Interviewer: The target is a nascent polypeptide-associated complex protein from Candidatus Marsarchaeota group 2, possibly just one domain: MKLNNSDMRRLMRQMGLGAQEVIDTEEVIIRTHDKVITIISPQVVKLTIQGQTLYQVIGGTEKSSEQKPTAKKEESFAVSDEDVSFVATQANVPLEVARSALAETKGDIAKAIMKLRST

The starting design is a 90-residue minibinder: PTVKEKMKLPIAFARKYGATLPNFERAAEVVEEDPEKAVELLEEQRQELLDFLKANEGNDDKKDQRSHARFMIVILTALIIMIRNDAANN

Predicted starting complex, target first:
């Protein structure tokens, strides 16, 4: 049986609740001191209960990160071929391995070499 | 109106839409004498609805029941807050 919007609004009013606001939401981001929780495609409902505002987040796909969210989905860091060659020579690894290490260290040559040597 | 009287409205609403919520109805029976027990029962009812939504995620055959469950979760949450606020003021 399909839920009627008029019935819902009437019930909310009769219970003394404020107007329910369904918020069309792509994601909810919760930043804590040590992690970021991202909830994708949740249902978000705003309501007022006894003068207090409440946001309910229901469903969605949760993912959490121990890092701050990046401004871009994936940072495209251009790694120069000279740097890749230098890292590969110093760490005695194939060029593809050196390129990957430089990408992981965001172009930091010393850090990439150290990472590869400790393997 | 008392919290018990307020609880009758969403119980009747649920039955109109073909749902019986036993823990909700038991909570209404005890709320005046044991508000902490009433909150416990409402939390159990809400968890059952959350479990239903998780079990039927993306199930189009149950879309009307999923919509009803989502709305009742809002109502149950509001009632829990109201009962706790009343207990804190008394």
């Amino acid at each position: 049986m399909k839920l009627n919007n008029s019935d819902m609004r009437r019930l909310m009013r009769q219970m003394g609740l404020g107007a329910q606001e369904v918020i069309d939401t792509e994601e909810v981001i919760i930043r804590t001191h040590d992690k970021v929780i991202t909830i994708i495609s949740p249902q978000v409902v705003k309501l007022t209960i006894q003068g207090q505002t409440l946001y309910q987040v229901i469903g969605g796909t949760e993912k959490s990160s121990e890092q701050k969210p990046t401004a871009k989905k994936e940072e495209s860091f251009a790694v120069s071929d000279e740097d890749v060659s230098f890292v590969a020579t110093q760490a005695n690894v194939p060029l593809e391995v050196a390129r990957s290490a430089l990408a992981e260290t965001k172009g930091d040559i010393a850090k990439a070499i150290m990472k590869l040597r400790s393997t | 109106p008392t919290v018990k009287e307020k609880m009758k409205l969403p119980i009747a609403f649920a039955r109109k839409y073909g749902a019986t919520l036993p823990n909700f109805e038991r909570a209404a029976e005890v709320v005046e004498e044991d508000p902490e027990k009433a909150v416990e029962l409402l939390e159990e009812q809400r968890q059952e609805l959350l479990d239903f939504l998780k079990a039927n995620e993306g199930n189009d055959d149950k879309k009307d029941q999923r919509s009803h469950a989502r709305f009742m979760i809002v109502i149950l949450t509001a009632l829990i807050i109201m009962i706790r606020n009343d207990a804190a003021n008394n």

How does it sit?

Designer: All structures and binding effects here are computed, not measured. Binder helix 1 lies along the target's N-terminal segment, where binder K16 forms a salt bridge with target D7. Helix 4 touches that segment too and extends across the target's strands. Each candidate alters the incumbent, the best binder so far, and is compared with it.

Interviewer: What do the substitutions F13Y and L79W do?

Designer: F13 in helix 1 touches target L3, D7, M8 and L11; L79 in helix 4 touches target M15. The pair is expected to hurt badly. No reliable pose emerges, perhaps because the added hydroxyl or bulk fits poorly.

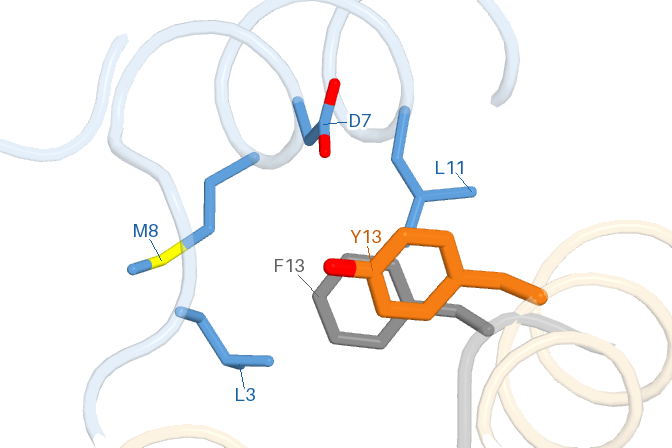
F13Y, old side chain gray and new orange, with target L3, D7, M8 and L11 in blue. The close-ups each come from a single predicted structure, whose polar contacts are dashed; the discussion ignores those that don't recur across predictions.

Interviewer: And I75M with D86H, in helix 4?

Designer: I75 rests on target L11 and M15, while D86 grazes target Q50. This is predicted to be damaging. M75 adds target L17, but H86 makes no lasting contact and binder F13 loses target M8. Flexible methionine may unsettle the neighboring packing.

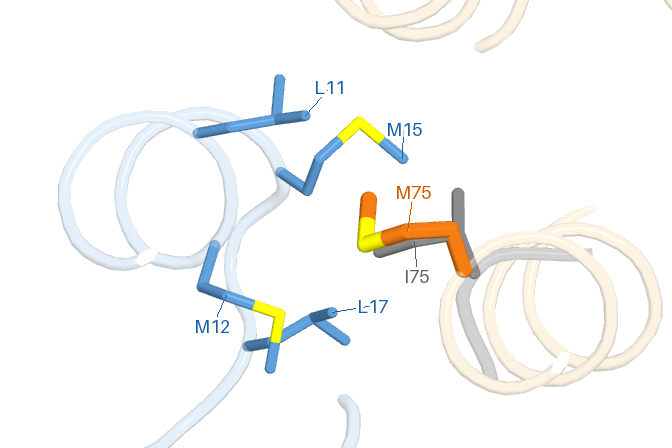
I75M with target L11, M12, M15 and L17.

Interviewer: What about V74A and T77G?

Designer: Both original helix 4 residues touch Q56 on a target strand, T77 with a hydrogen bond. Severe damage is predicted, with no dependable pose. Trimming probably removes packing, and glycine can destabilize a helix.

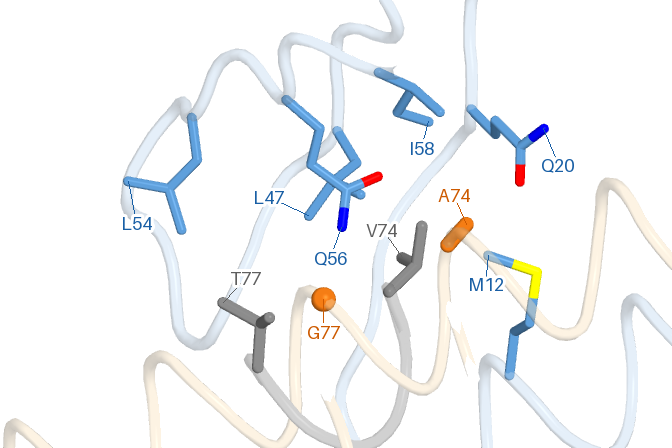
V74A and T77G near target L47, L54 and Q56.

Interviewer: How do Y17L and L79V fare?

Designer: Y17 in helix 1 covers target M1, K2 and L3 and hydrogen-bonds to target D7 and the N4 backbone; L79 meets target M15. They are expected to hurt. Leucine cannot make those bonds, binder K16 loses its salt bridge, and V79 hardly reaches M15. Any of these losses could contribute.

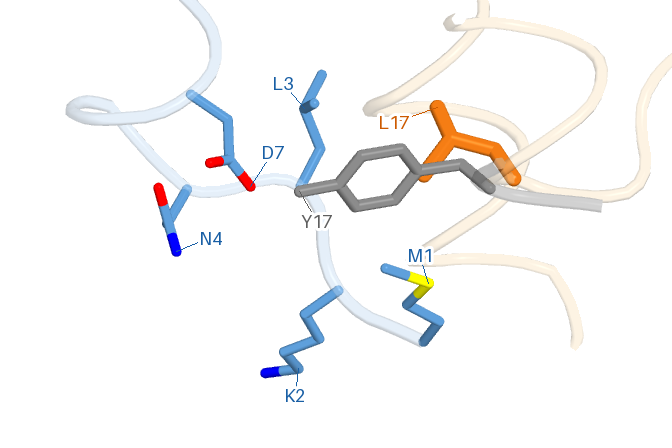
Y17L with target M1 through N4 and D7.

Interviewer: Take I75A with L79I.

Designer: Both original residues contact target M15, and I75 also target L11. The candidate is predicted to be highly damaging and has no trustworthy pose. Alanine may leave a hydrophobic cavity, though isoleucine's branching could also matter.

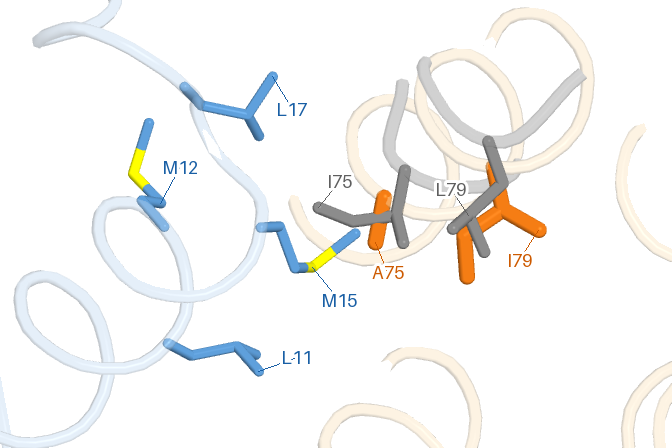
I75A and L79I beside target L11 and M15.

Interviewer: What of K6M and F13H, in helix 1?

Designer: K6 brushes target M15; F13 spans target L3, D7, M8 and L11. This is expected to hurt. Binder M6 settles against M15, but H13 retains only L11, suggesting that a smaller, polar ring covers this largely greasy patch poorly.

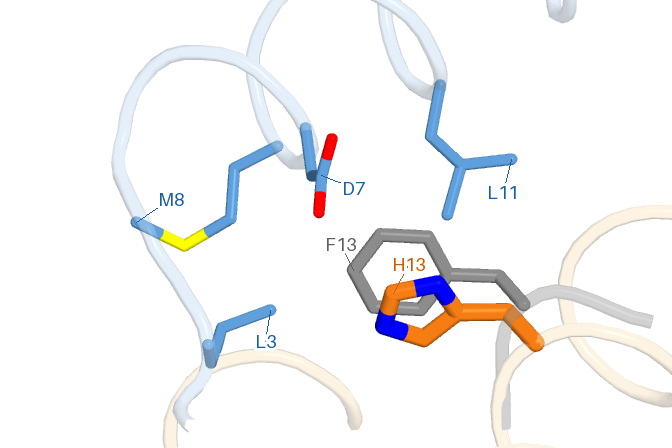
F13H with target L3, D7, M8 and L11.

Interviewer: And H68I plus M82F, in helix 4?

Designer: H68 skims target L3, and M82 contacts target L17 and I49. The pair is predicted to be tolerated, without displacing the incumbent. I68 sits more firmly on L3 while F82 shifts to target Q50, so gains may offset losses.

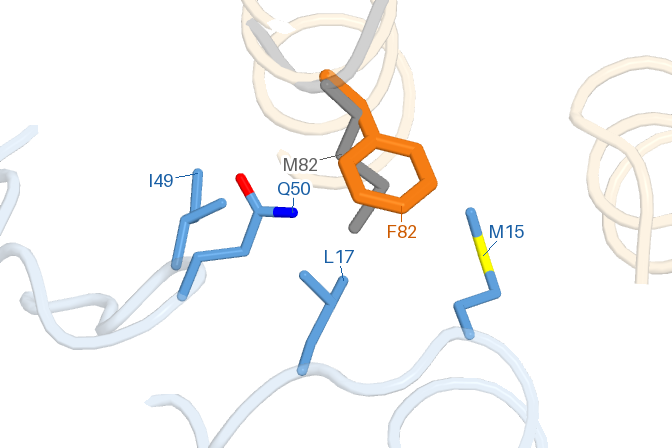
M82F near target L17, I49 and Q50.

Interviewer: What happens with S67Y and F71N?

Designer: In helix 4, S67 grazes target L3, while F71 nestles among target L3, M8, L11 and M12. Little change is expected, so the incumbent stays. Y67 reaches target N5 and M8; N71 keeps M8 and M12 and hydrogen-bonds to target Q20. The new contacts may compensate for the lost ring.

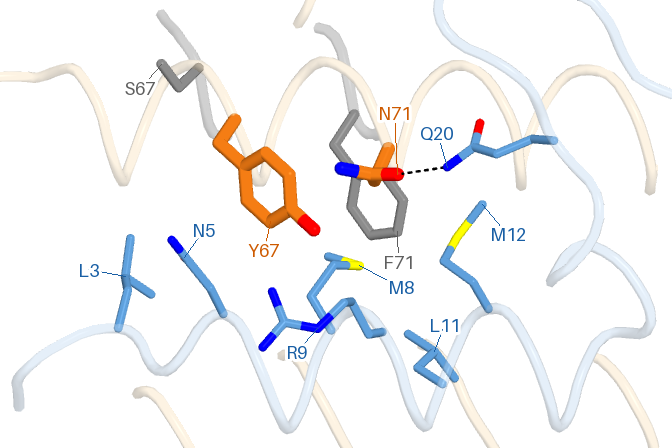
F71N and S67Y with target N5, M8, M12 and Q20.

Interviewer: How about Y17T with V74Y?

Designer: Y17 holds the target's N-terminus, and V74 touches target Q56. Together they are predicted to be damaging. Y74 gains broad contact, including target Q20, L47 and I49, but T17 keeps only target L3. Its lost hydrogen bonds and packing may outweigh that gain.

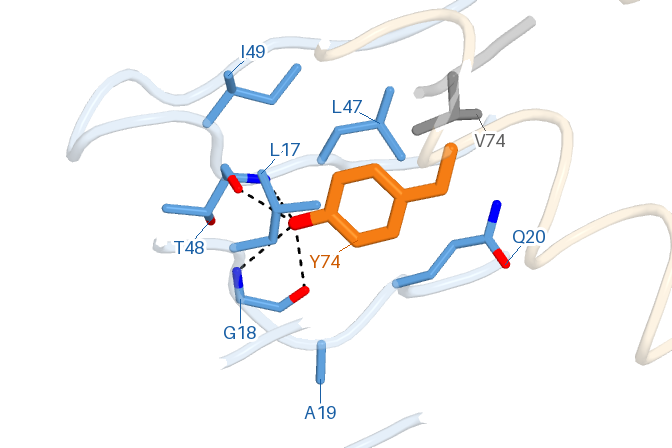
V74Y among target L17, G18, Q20, L47 and I49.

Interviewer: And D64W with T77S?

Designer: D64 in helix 4 touches target M1 and K2; T77 contacts target Q56. The predicted effect is neutral, and neither is kept. W64 has the same partners, and serine's hydroxyl preserves the Q56 hydrogen bond, which may explain the tolerance.

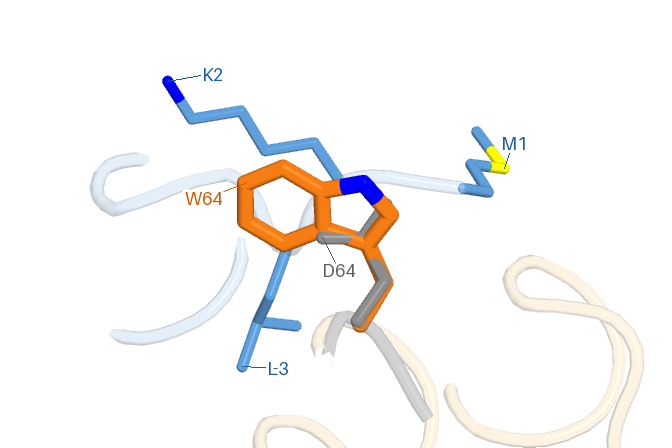
D64W beside target M1, K2 and L3.

Interviewer: What do L9Y and L53Y do?

Designer: L9 in helix 1 touches target Q14, and L53 in helix 3 scarcely reaches target I58. They are expected to help, making this the incumbent. Y9 keeps Q14, while binder Y53 and I73 now press on I58, and binder V74 gains a backbone hydrogen bond to target Q56. Fuller coverage of the strand is a plausible reason.

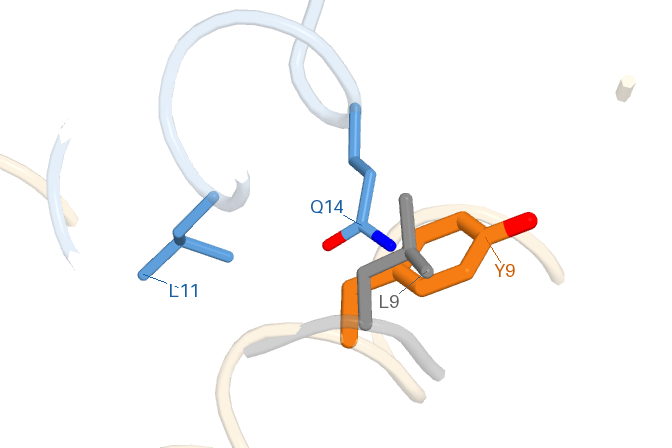
L9Y with target L11 and Q14.

Interviewer: Consider F71M with I81F.

Designer: Here F71 contacts target L3, M8, L11, M12 and Q20; I81 in helix 4 contacts target I49 and L54. This is predicted to be damaging. M71 keeps only M8, and F81 trades L54 for target Q52, probably thinning the hydrophobic packing.

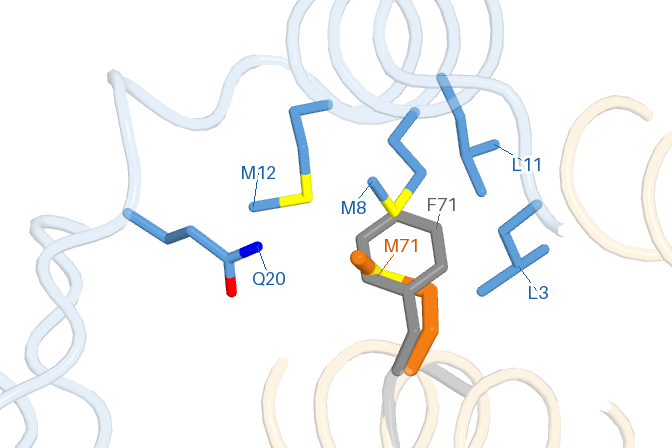
F71M with target L3, M8, L11, M12 and Q20.

Interviewer: What about D64Y and I73F, in helix 4?

Designer: D64 meets target M1 and K2, and I73 meets target I58. These are predicted to be tolerated, leaving the incumbent in place. The rings find no new partners, so their bulk apparently adds little.

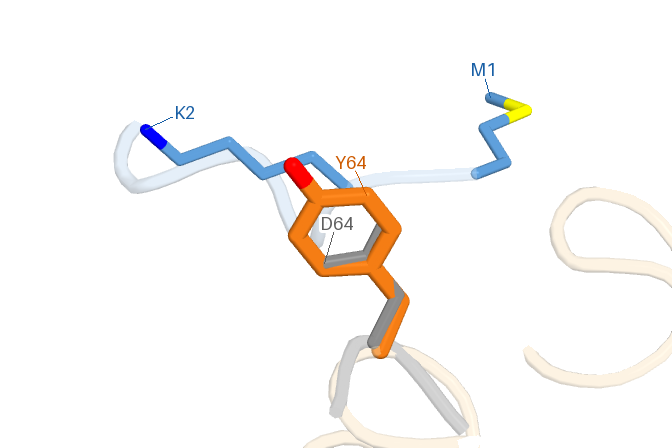
D64Y beside target M1 and K2.

Interviewer: And Y17M with I81D?

Designer: Y17 hydrogen-bonds to target N4 and D7; I81 lies against target I49 and L54. They are expected to hurt greatly, and no reliable pose results. Methionine lacks tyrosine's hydroxyl, and aspartate would put charge against nonpolar residues, both likely costs.

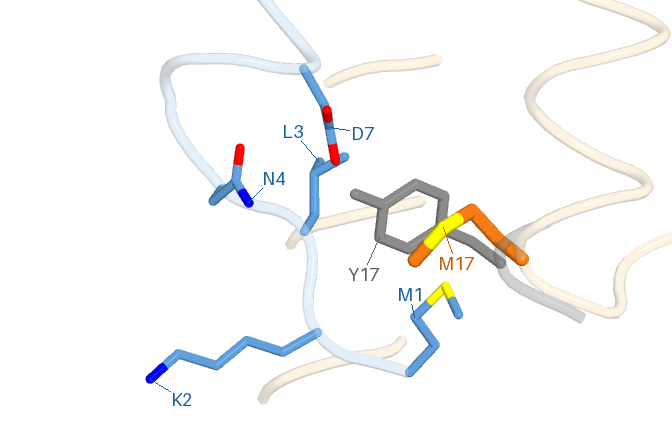
Y17M with target M1 through N4 and D7.

Interviewer: How do Y9A and I11V fare, in helix 1?

Designer: Y9 touches target Q14, while binder I11 has no consistent target partner. The pair is expected to hurt. A9 still reaches Q14 and V11 stays unengaged, but binder V74 loses its bond to target Q56 and binder I81 leaves target L54. The effect may be indirect; local contacts don't explain it.

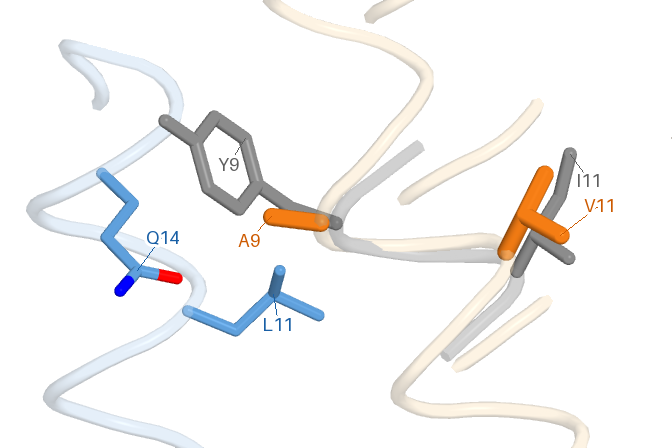
Y9A and I11V with target L11 and Q14.

Interviewer: Take S67A with V74L.

Designer: S67 brushes target L3; V74 contacts target V45 and Q56. This is predicted to be advantageous and becomes the incumbent. A67 still just brushes L3, whereas L74 reaches target Q20 and L47 and keeps Q56. Binder T77 gives up Q56 for target L54. Leucine probably fills the space better, though its effect isn't isolated.

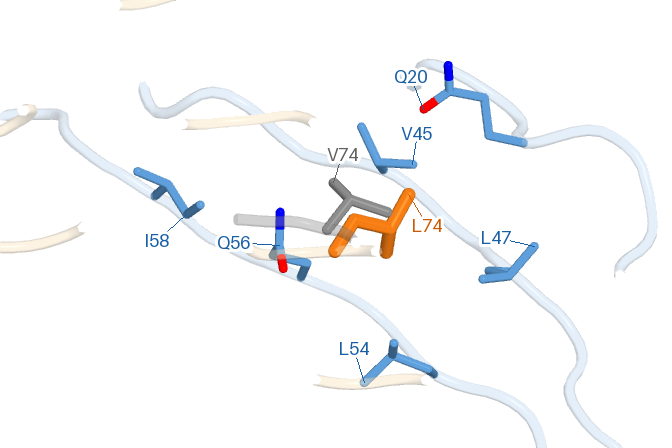
V74L among target Q20, V45, L47 and Q56.

Interviewer: What of P10A and R70T?

Designer: P10 in helix 1 touches target L11 and M15; R70 in helix 4 touches target Q43. The pair is expected to help, and both carry forward. A10 keeps L11, while T70 meets target I58 and hydrogen-bonds through its backbone to target Q56. Binder K6 also bonds to the M15 backbone. Removing proline may regularize the helix, and the shorter threonine may allow a closer approach.

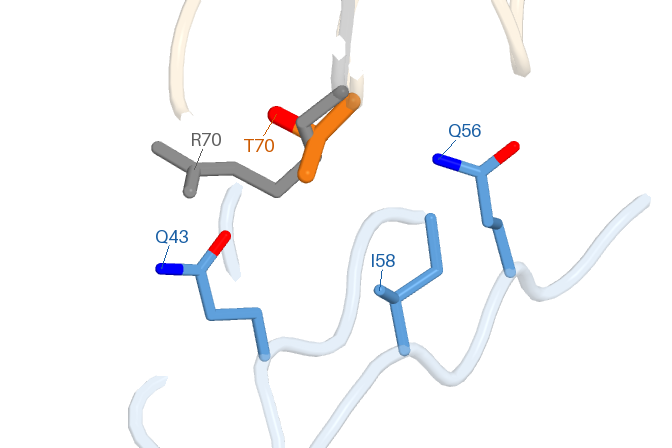
R70T with target Q43, Q56 and I58.

Interviewer: And F71M paired with L79Y?

Designer: F71 sits among target L3, M8, L11 and M12, with L79 on target M15. This is predicted to be severely damaging. M71 touches only target M8 and Q20; Y79 stays on M15, but binder K6 loses it. Tyrosine may crowd that site, compounding the loss of the phenyl ring.

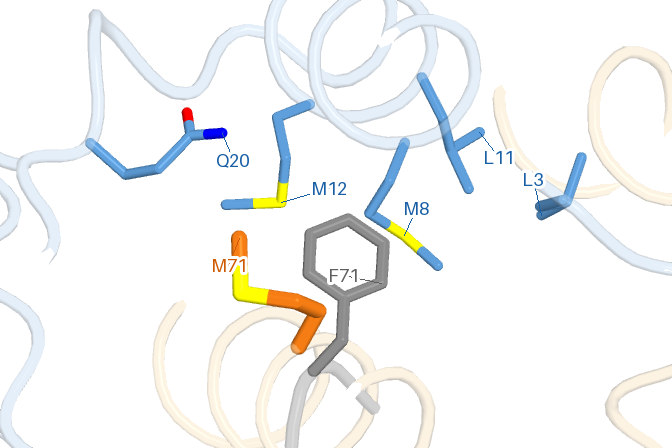
F71M near target L3, M8, L11, M12 and Q20.

Interviewer: What about L50D and Y53N, in helix 3?

Designer: L50 has no regular target contact, while Y53 covers target I58 and G59. They are expected to hurt badly. Neither replacement engages the target, binder I73 loses I58, and binder L74 loses its bond to target Q56. Besides the lost packing, charge at position 50 may disturb the binder's fold.

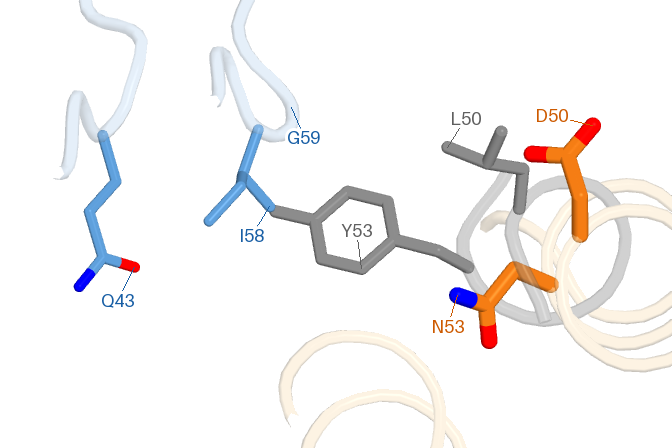
Y53N and L50D with target Q43, I58 and G59.

Interviewer: Which design is best overall?

Designer: The one carrying L9Y, P10A, L53Y, S67A, R70T and V74L, predicted to be far better than the start: PTVKEKMKYAIAFARKYGATLPNFERAAEVVEEDPEKAVELLEEQRQELLDFYKANEGNDDKKDQRAHATFMILILTALIIMIRNDAANN

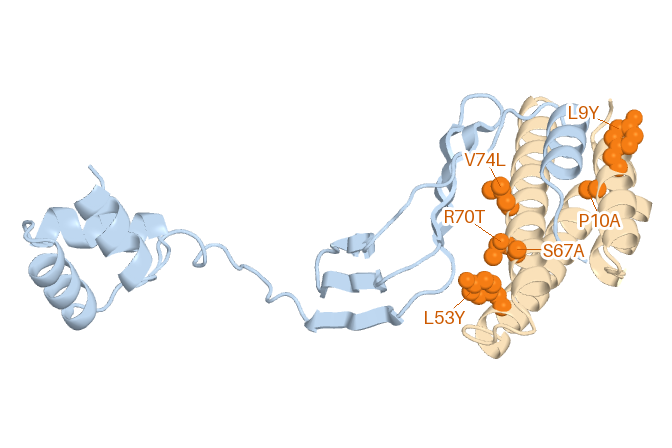
The final complex, target pale blue and binder pale orange, with changed side chains as orange spheres.

Interviewer: What does this target want from a binder?

Designer: The predictions favor hydrophobic coverage of two surfaces, though paired substitutions leave individual credit uncertain. Against the target's N-terminal segment and helix, they favor binder F13 and F71 for broad aromatic packing, Y17 for its ring and hydrogen bonds, and aliphatic I75 and L79. Asparagine at 71 is tolerated alongside Y67.

Against the target's strands, they favor binder Y53, compact T70, and nonpolar L74 and I81, with backbone hydrogen bonds to target Q56. Binder Y9 and A10 belong to the favored set too, while positions 64 and 73 accept aromatic rings without gain. The predictions argue against replacing binder F13 or Y17, methionine at 71, acidic residues at 50 or 81, and trimming 74, 75 or 77 to alanine or glycine.